The target is a DUF2442 domain-containing protein from Cytophagales, possibly a single domain of it.

Target sequence: MHAIIDIIHIEPFKLTLKFESGEIRNVDLQKKLIEWGENPKSKFADLKEPKNFLKVKIDPEFQSLVWDNGIDLCPDFLFELGI

Starting antibody Fv, with heavy (HC) and light (LC) chains each numbered sequentially: VH: EVQLQQSGAELVRAGSSVKMSCKASGYTFTDYVMNWVKQRPGQGLEWIGYISPKSGKIKYNEKFKGKTTLTVDKSSSTAYMQLRSLTSEDSAVYFCARSKNKRYPLDLEYWGQGTTLTVSS VL: DISMTQGTSSLSARLGDRVTISCRASQDIGLSVNWYQQKPDGTVSLLIYYANRLHSGVPSRFSGSGSGTDYSLTISTLEQEDIATYFCQQVVMGPTTFGGGTKLEIK

Predicted starting complex, target first:
Amino acid sequence: MHAIIDIIHIEPFKLTLKFESGEIRNVDLQKKLIEWGENPKSKFADLKEPKNFLKVKIDPEFQSLVWDNGIDLCPDFLFELGI
Amino acid sequence: EVQLQQSGAELVRAGSSVKMSCKASGYTFTDYVMNWVKQRPGQGLEWIGYISPKSGKIKYNEKFKGKTTLTVDKSSSTAYMQLRSLTSEDSAVYFCARSKNKRYPLDLEYWGQGTTLTVSS
Amino acid sequence: DISMTQGTSSLSARLGDRVTISCRASQDIGLSVNWYQQKPDGTVSLLIYYANRLHSGVPSRFSGSGSGTDYSLTISTLEQEDIATYFCQQVVMGPTTFGGGTKLEIK
């Protein structure tokens, strides 16, 4: 299981993530937010608003990404998506 | 050796509540997250939610908010799930399942034997 | 929500056969899929995590593969004890969701 220890850079809708392994990955979530947020009832629709996206944090217990509206994304998925 | 021992089968009337238990042993209870899963015949598996004994953090599947309450008793290493306002739709087998690692809680490594709930009208 | 589809609900095979069980996600899940075995007595065990990682104590005849939306569980040489129902699960996001299951029988 990959674990996120730092968010080095944030911009809508991209993240530079440092993992516990020492690896650094650039993750572009723009396409995923369009797909996941297509349903306006989806909590992902809220993250298309840049100020909401930028409030991402590392969950200190799970070492995953979490947003204020309760969205939590798997670190292994983010690692695989990143380059 | 990790074990999750669930409470016995329940036969209850519609409209009532039930509380079932999941007693953990063989590991440090507060180091892992406890998940709950519902299985109805022919409907497969549905994730209900989890509770972290370490932080008290709880997350529910929206489908089960208002129906369920998850709690833990750290002193007895026991997780509990309460279901309220029971209907026939709640008749199912309910599993507790411990997370695989100390972090991301959705990989379900160890499962209890299941508790069968039958709701009579 | 991400849905998981196991297109085959029941599968019959002979002892010694190679068996493949399929699972399709409604969206790309980036290898974030697990496989579970439920024995006839109801006992559930983790088999495969992260699409292709064998869980500790699982026989090496089990393997996982796939990418994107399409994933498979393979039993290289079917044994009597492998009679069970097999479920896939996506673990990208909550609510985590399971496939409908594939019941494996010996013919």

All structures and outcomes here are a model's predictions, plausible but never measured.

## Step 1: HC N101M and P105L

Q: In CDR-H3, HC N101 rests against target M1 and HC P105 against target F62. What do the greasier HC N101M and P105L bring?

A: Predicted binding is greatly reduced. Both new residues touch target F62, and HC M101 also reaches E61, but HC R103 loses target F62 and Q63. The pair may disturb the loop's shape.

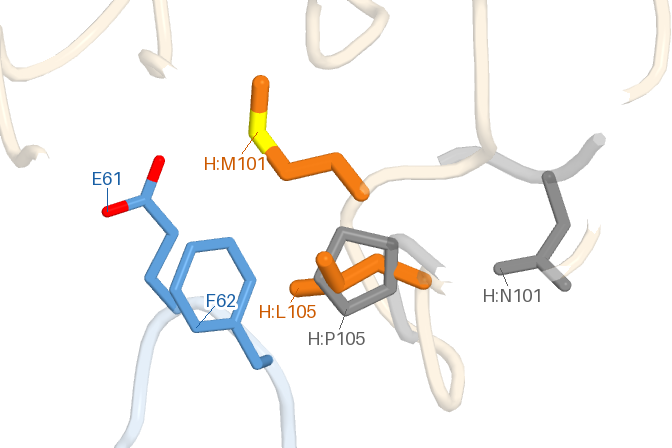
HC N101M and P105L by target E61 and F62, with the old binder laid onto the new pose (old side chains gray, new orange, target blue). Here and below, any dashes link polar atoms that lie close in one sampled model; the description keeps to bonds found in a majority of the models.

## Step 2: HC S55G and Y104F

Q: HC S55 hydrogen-bonds to target E61, while HC Y104 lies against target M1, S64 and L73 to P75. What if HC S55G and Y104F each remove a hydroxyl?

A: The design is far less likely to bind, by the model, which cannot place it reliably. Either hydroxyl could matter.

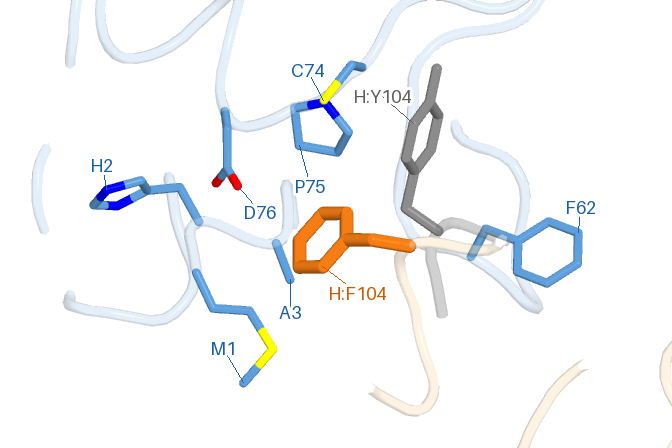
HC Y104F with target M1, F62, C74 and P75.

## Step 3: HC K57L and LC S32Q

Q: HC K57 forms salt bridges with target D59 and E61 and leans on F62. LC S32 grazes target C74, D76 and F77. How do HC K57L and LC S32Q fare?

A: Predicted binding is sharply reduced, and no dependable pose emerges. Leucine cannot pair with the acids, a plausible cause, though glutamine may contribute.

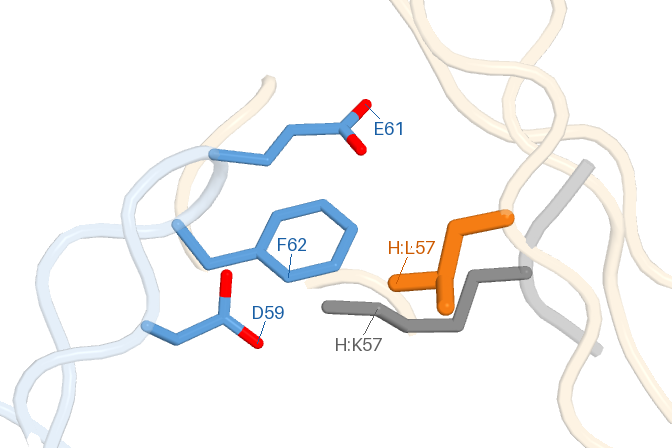
HC K57L with target D59, E61 and F62.

## Step 4: LC G94A

Q: LC G94, in CDR-L3, only brushes target D72. Does the methyl added by LC G94A matter?

A: Predicted binding is improved, and the edit is kept. Alanine makes no lasting target contact, so the contacts do not explain the gain. It may steady a flexible loop.

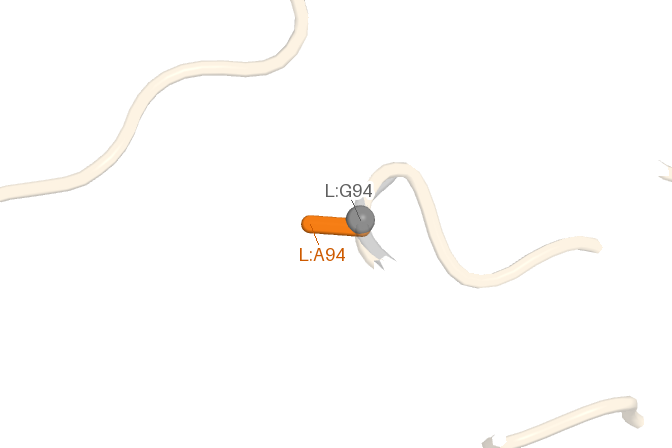
LC G94A, with no target residue close enough to draw.

## Step 5: HC Y104M and LC V92F

Q: HC Y104 now also hydrogen-bonds to target D72. LC V92 lies against target F77 and bonds backbone to backbone with C74. What follows from HC Y104M and LC V92F?

A: The model finds binding much less likely and gives no trustworthy pose. Losing the tyrosine or crowding the backbone bond could each be responsible.

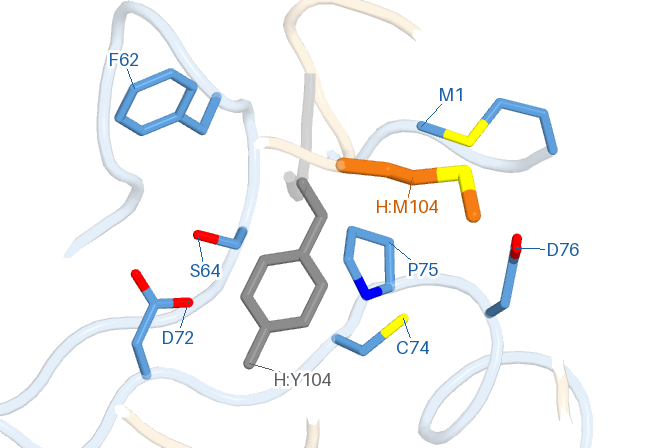
HC Y104M with target S64, D72, C74 and P75.

## Step 6: HC R103H and LC L31I

Q: HC R103 touches target M1, A3 and F62, pairs with E20 and hydrogen-bonds to Q63. LC L31 meets target E80. What about HC R103H with LC L31I?

A: Predicted binding is reduced. Isoleucine keeps target E80, but histidine holds only A3 and Q63. Neighboring HC Y104 also loses target S64 and D72, which may account for part of the cost.

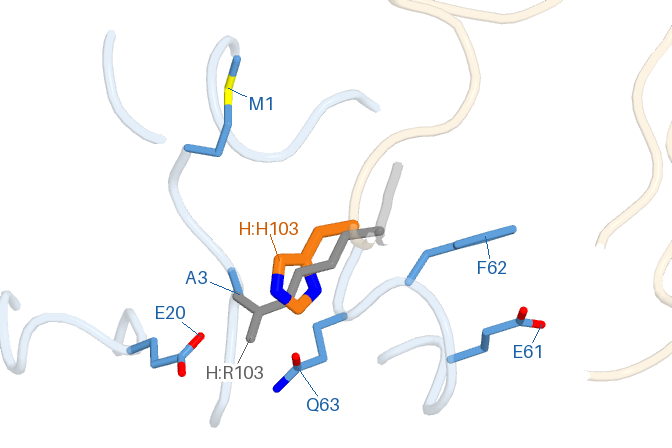
HC R103H with target A3, E20, F62 and Q63.

## Step 7: HC S52L and Y104F

Q: HC S52, in CDR-H2, hydrogen-bonds to target E61, as HC Y104 does to target D72. Can HC S52L and Y104F substitute nonpolar contact?

A: By the model, this design is far less likely to bind. Leucine touches target E61 and F62, and phenylalanine keeps most of tyrosine's neighbors, but both hydrogen bonds vanish. These acids probably need polar partners.

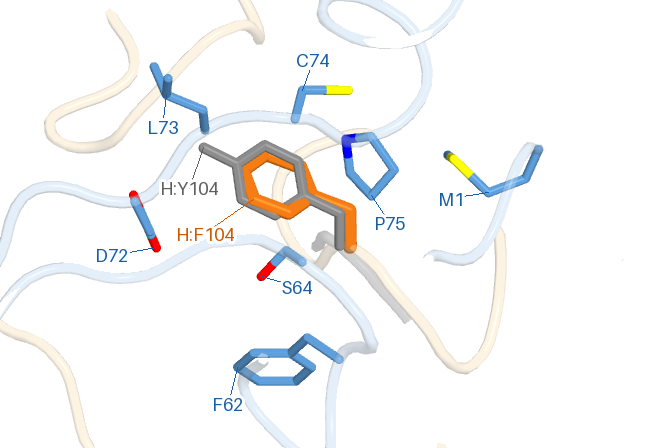
HC Y104F with target S64, D72, L73, C74 and P75.

## Step 8: HC Y104P

Q: HC Y104 spans target M1, S64 and D72 to P75. What does HC Y104P do alone?

A: It greatly reduces predicted binding. Proline reaches only target M1, and HC K57 loses its salt bridge to target E61. The tyrosine appears to anchor the interface, although proline may also distort the backbone.

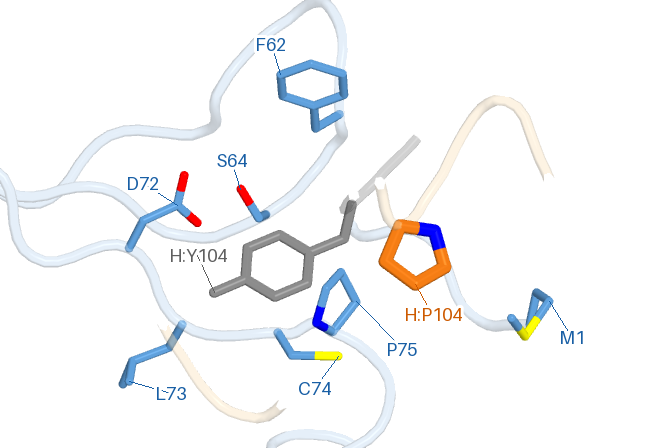
HC Y104P with target M1, S64 and D72 to P75.

## Step 9: HC K57R and Y104G

Q: HC K57 pairs with target D59 and E61, and HC Y104 covers target D72 to P75. How does the design respond to HC K57R and Y104G?

A: It becomes less likely to bind, by the model. Arginine preserves lysine's contacts, whereas glycine only skims target M1. The missing tyrosine is the likelier cause.

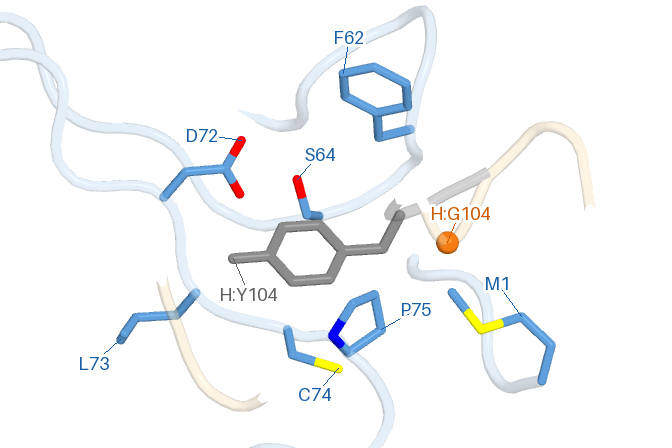
HC Y104G with target M1, S64 and D72 to P75.

## Step 10: LC S32G

Q: LC S32, in CDR-L1, sits lightly against target C74, D76 and F77. What happens with LC S32G?

A: Predicted binding is reduced. Glycine has no stable target contact, and HC Y104 loses target S64 and D72. Even a small side chain here may help seat that tyrosine.

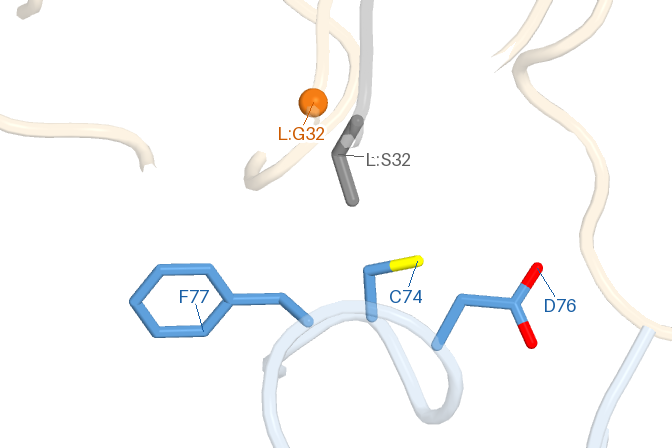
LC S32G with target C74, D76 and F77.

## Step 11: HC Y50N and P105R

Q: HC Y50 and P105 both press on target F62. What comes of the polar edits HC Y50N and P105R?

A: A large reduction in predicted binding. Arginine touches target F62 and pairs with D72, but asparagine loses contact and HC Y104 gives up its bond to target D72. The new salt bridge apparently cannot repay those losses.

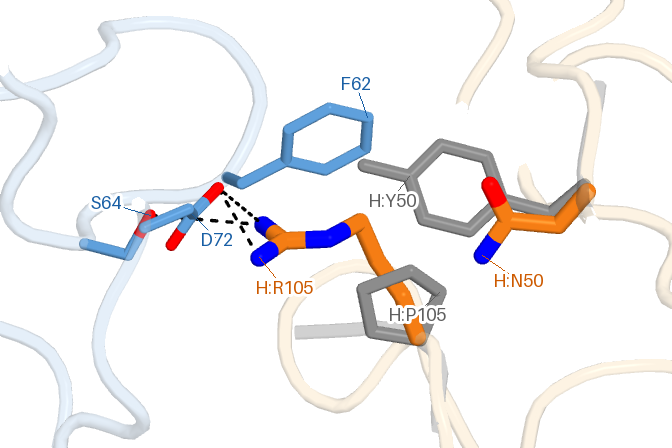
HC P105R and Y50N with target F62, S64 and D72.

## Step 12: HC R103P and LC Q27W

Q: HC R103 pairs with target E20 and contacts M1, A3, F62 and Q63. LC Q27 touches and hydrogen-bonds to target W36. Where do HC R103P and LC Q27W lead?

A: To improved predicted binding, so both join LC G94A in the best design so far. Proline fits against target M1 to A3 and P75, while HC K102 takes over target F62 and Q63. Tryptophan lies on target E35 and W36. A firmer loop or broader aromatic contact could each help.

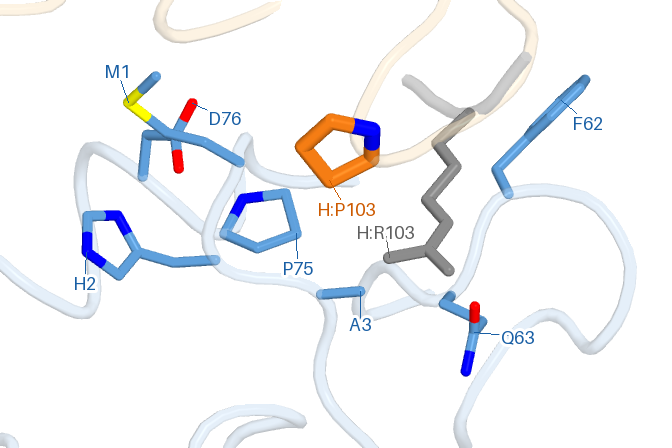
HC R103P with target M1, H2, A3 and P75.

## Step 13: HC Y104K and LC M93F

Q: HC Y104 still covers target S64 and D72 to P75, and LC M93 sits among target W36, F44 and L73. How about HC Y104K with LC M93F?

A: The model rates binding less likely. Phenylalanine keeps methionine's partners, while lysine pairs with target D76 but retains only C74 from tyrosine's patch. That lost coverage is probably the cost.

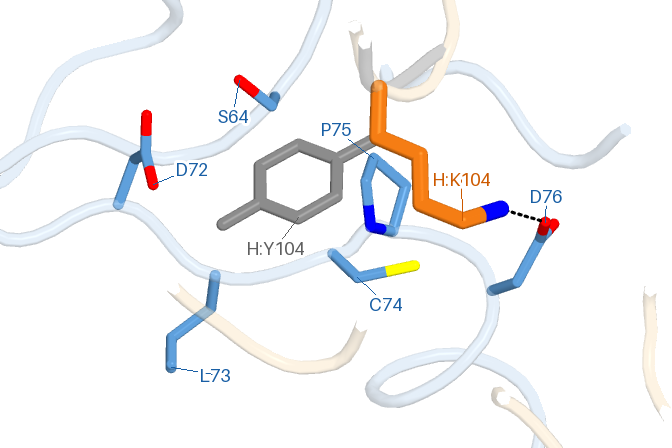
HC Y104K with target D72, C74 and D76.

## Step 14: LC S32M and M93W

Q: LC S32 just reaches target C74, D76 and F77, and LC M93 contacts target W36, F44 and L73. What if LC S32M and M93W enlarge both?

A: Predicted binding is improved, and both edits carry forward. Each keeps the same partners, with methionine now in full contact. Better filling of these largely nonpolar patches is a likely reason, though neither edit is tested alone.

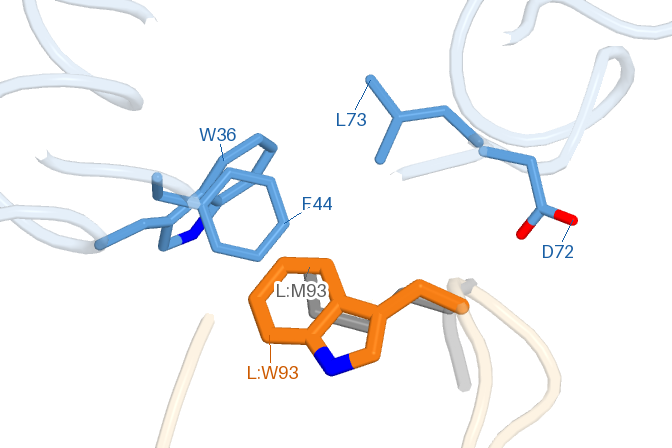
LC M93W with target W36, F44 and L73.

## Step 15: LC R53I

Q: LC R53, in CDR-L2, grazes target M1. What is the effect of LC R53I?

A: Predicted binding is essentially unchanged, and the edit is not kept. Isoleucine makes no persistent contact, suggesting that this position contributes little.

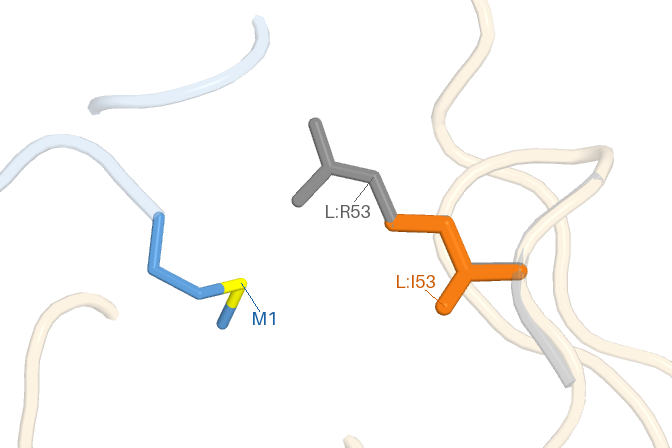
LC R53I with target M1.

## Step 16: LC G30P and R53Y

Q: LC G30 brushes target F77 and E80, and LC R53 brushes target M1. What do LC G30P and R53Y yield?

A: A design much less likely to bind, by the model. Tyrosine finds no steady partner. Proline presses on target F77 and E80, but LC L31 loses target E80 and LC M32 loses target C74. Proline may bend CDR-L1 unfavorably, though the edits are not separated.

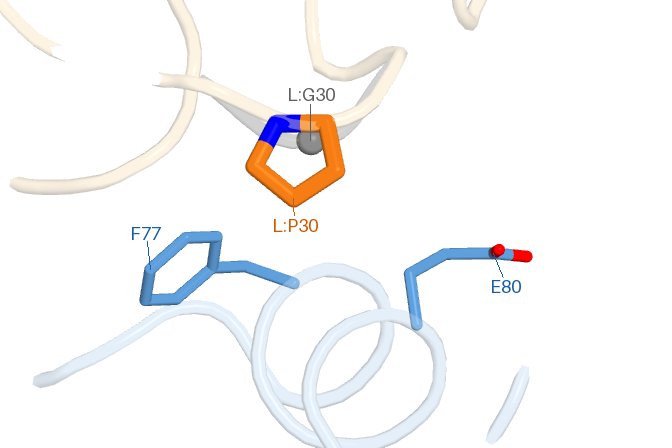
LC G30P with target F77 and E80.

## The resulting design

The best design overall carries HC R103P and LC Q27W, S32M, M93W and G94A. Its modelled interface is confident, and its predicted binding is greatly improved over the start.

Final sequence: VH: EVQLQQSGAELVRAGSSVKMSCKASGYTFTDYVMNWVKQRPGQGLEWIGYISPKSGKIKYNEKFKGKTTLTVDKSSSTAYMQLRSLTSEDSAVYFCARSKNKPYPLDLEYWGQGTTLTVSS VL: DISMTQGTSSLSARLGDRVTISCRASWDIGLMVNWYQQKPDGTVSLLIYYANRLHSGVPSRFSGSGSGTDYSLTISTLEQEDIATYFCQQVVWAPTTFGGGTKLEIK

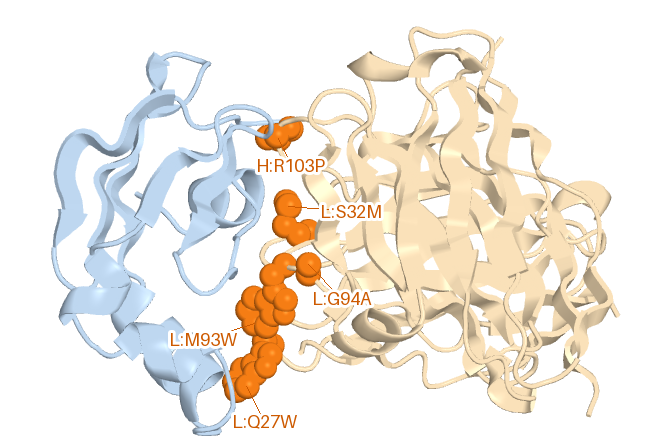
The final complex, target pale blue and binder pale orange, with changed side chains as orange spheres.

## What this target wants

The predictions favor tyrosine at HC 104, covering target S64 and L73 to P75 and hydrogen-bonding to D72. Every design replacing it fares worse, though only proline is tried alone. They also favor hydroxyls at HC 52 and 55 and a positive charge at HC 57, facing the target's acidic D59 and E61, with HC Y50 and P105 against target F62.

Elsewhere the model prefers close nonpolar contact: HC P103 at the target's N-terminus, LC W27 and W93 by target W36, and LC M32 against target C74 and F77. These gains come from paired edits. LC A94 helps on its own, and LC V92 retains its backbone bond to target C74.

The predictions argue against stripping polar partners from the target's acids, trading aromatic coverage for a salt bridge, shrinking LC 32 to glycine and, less certainly, placing proline at LC 30.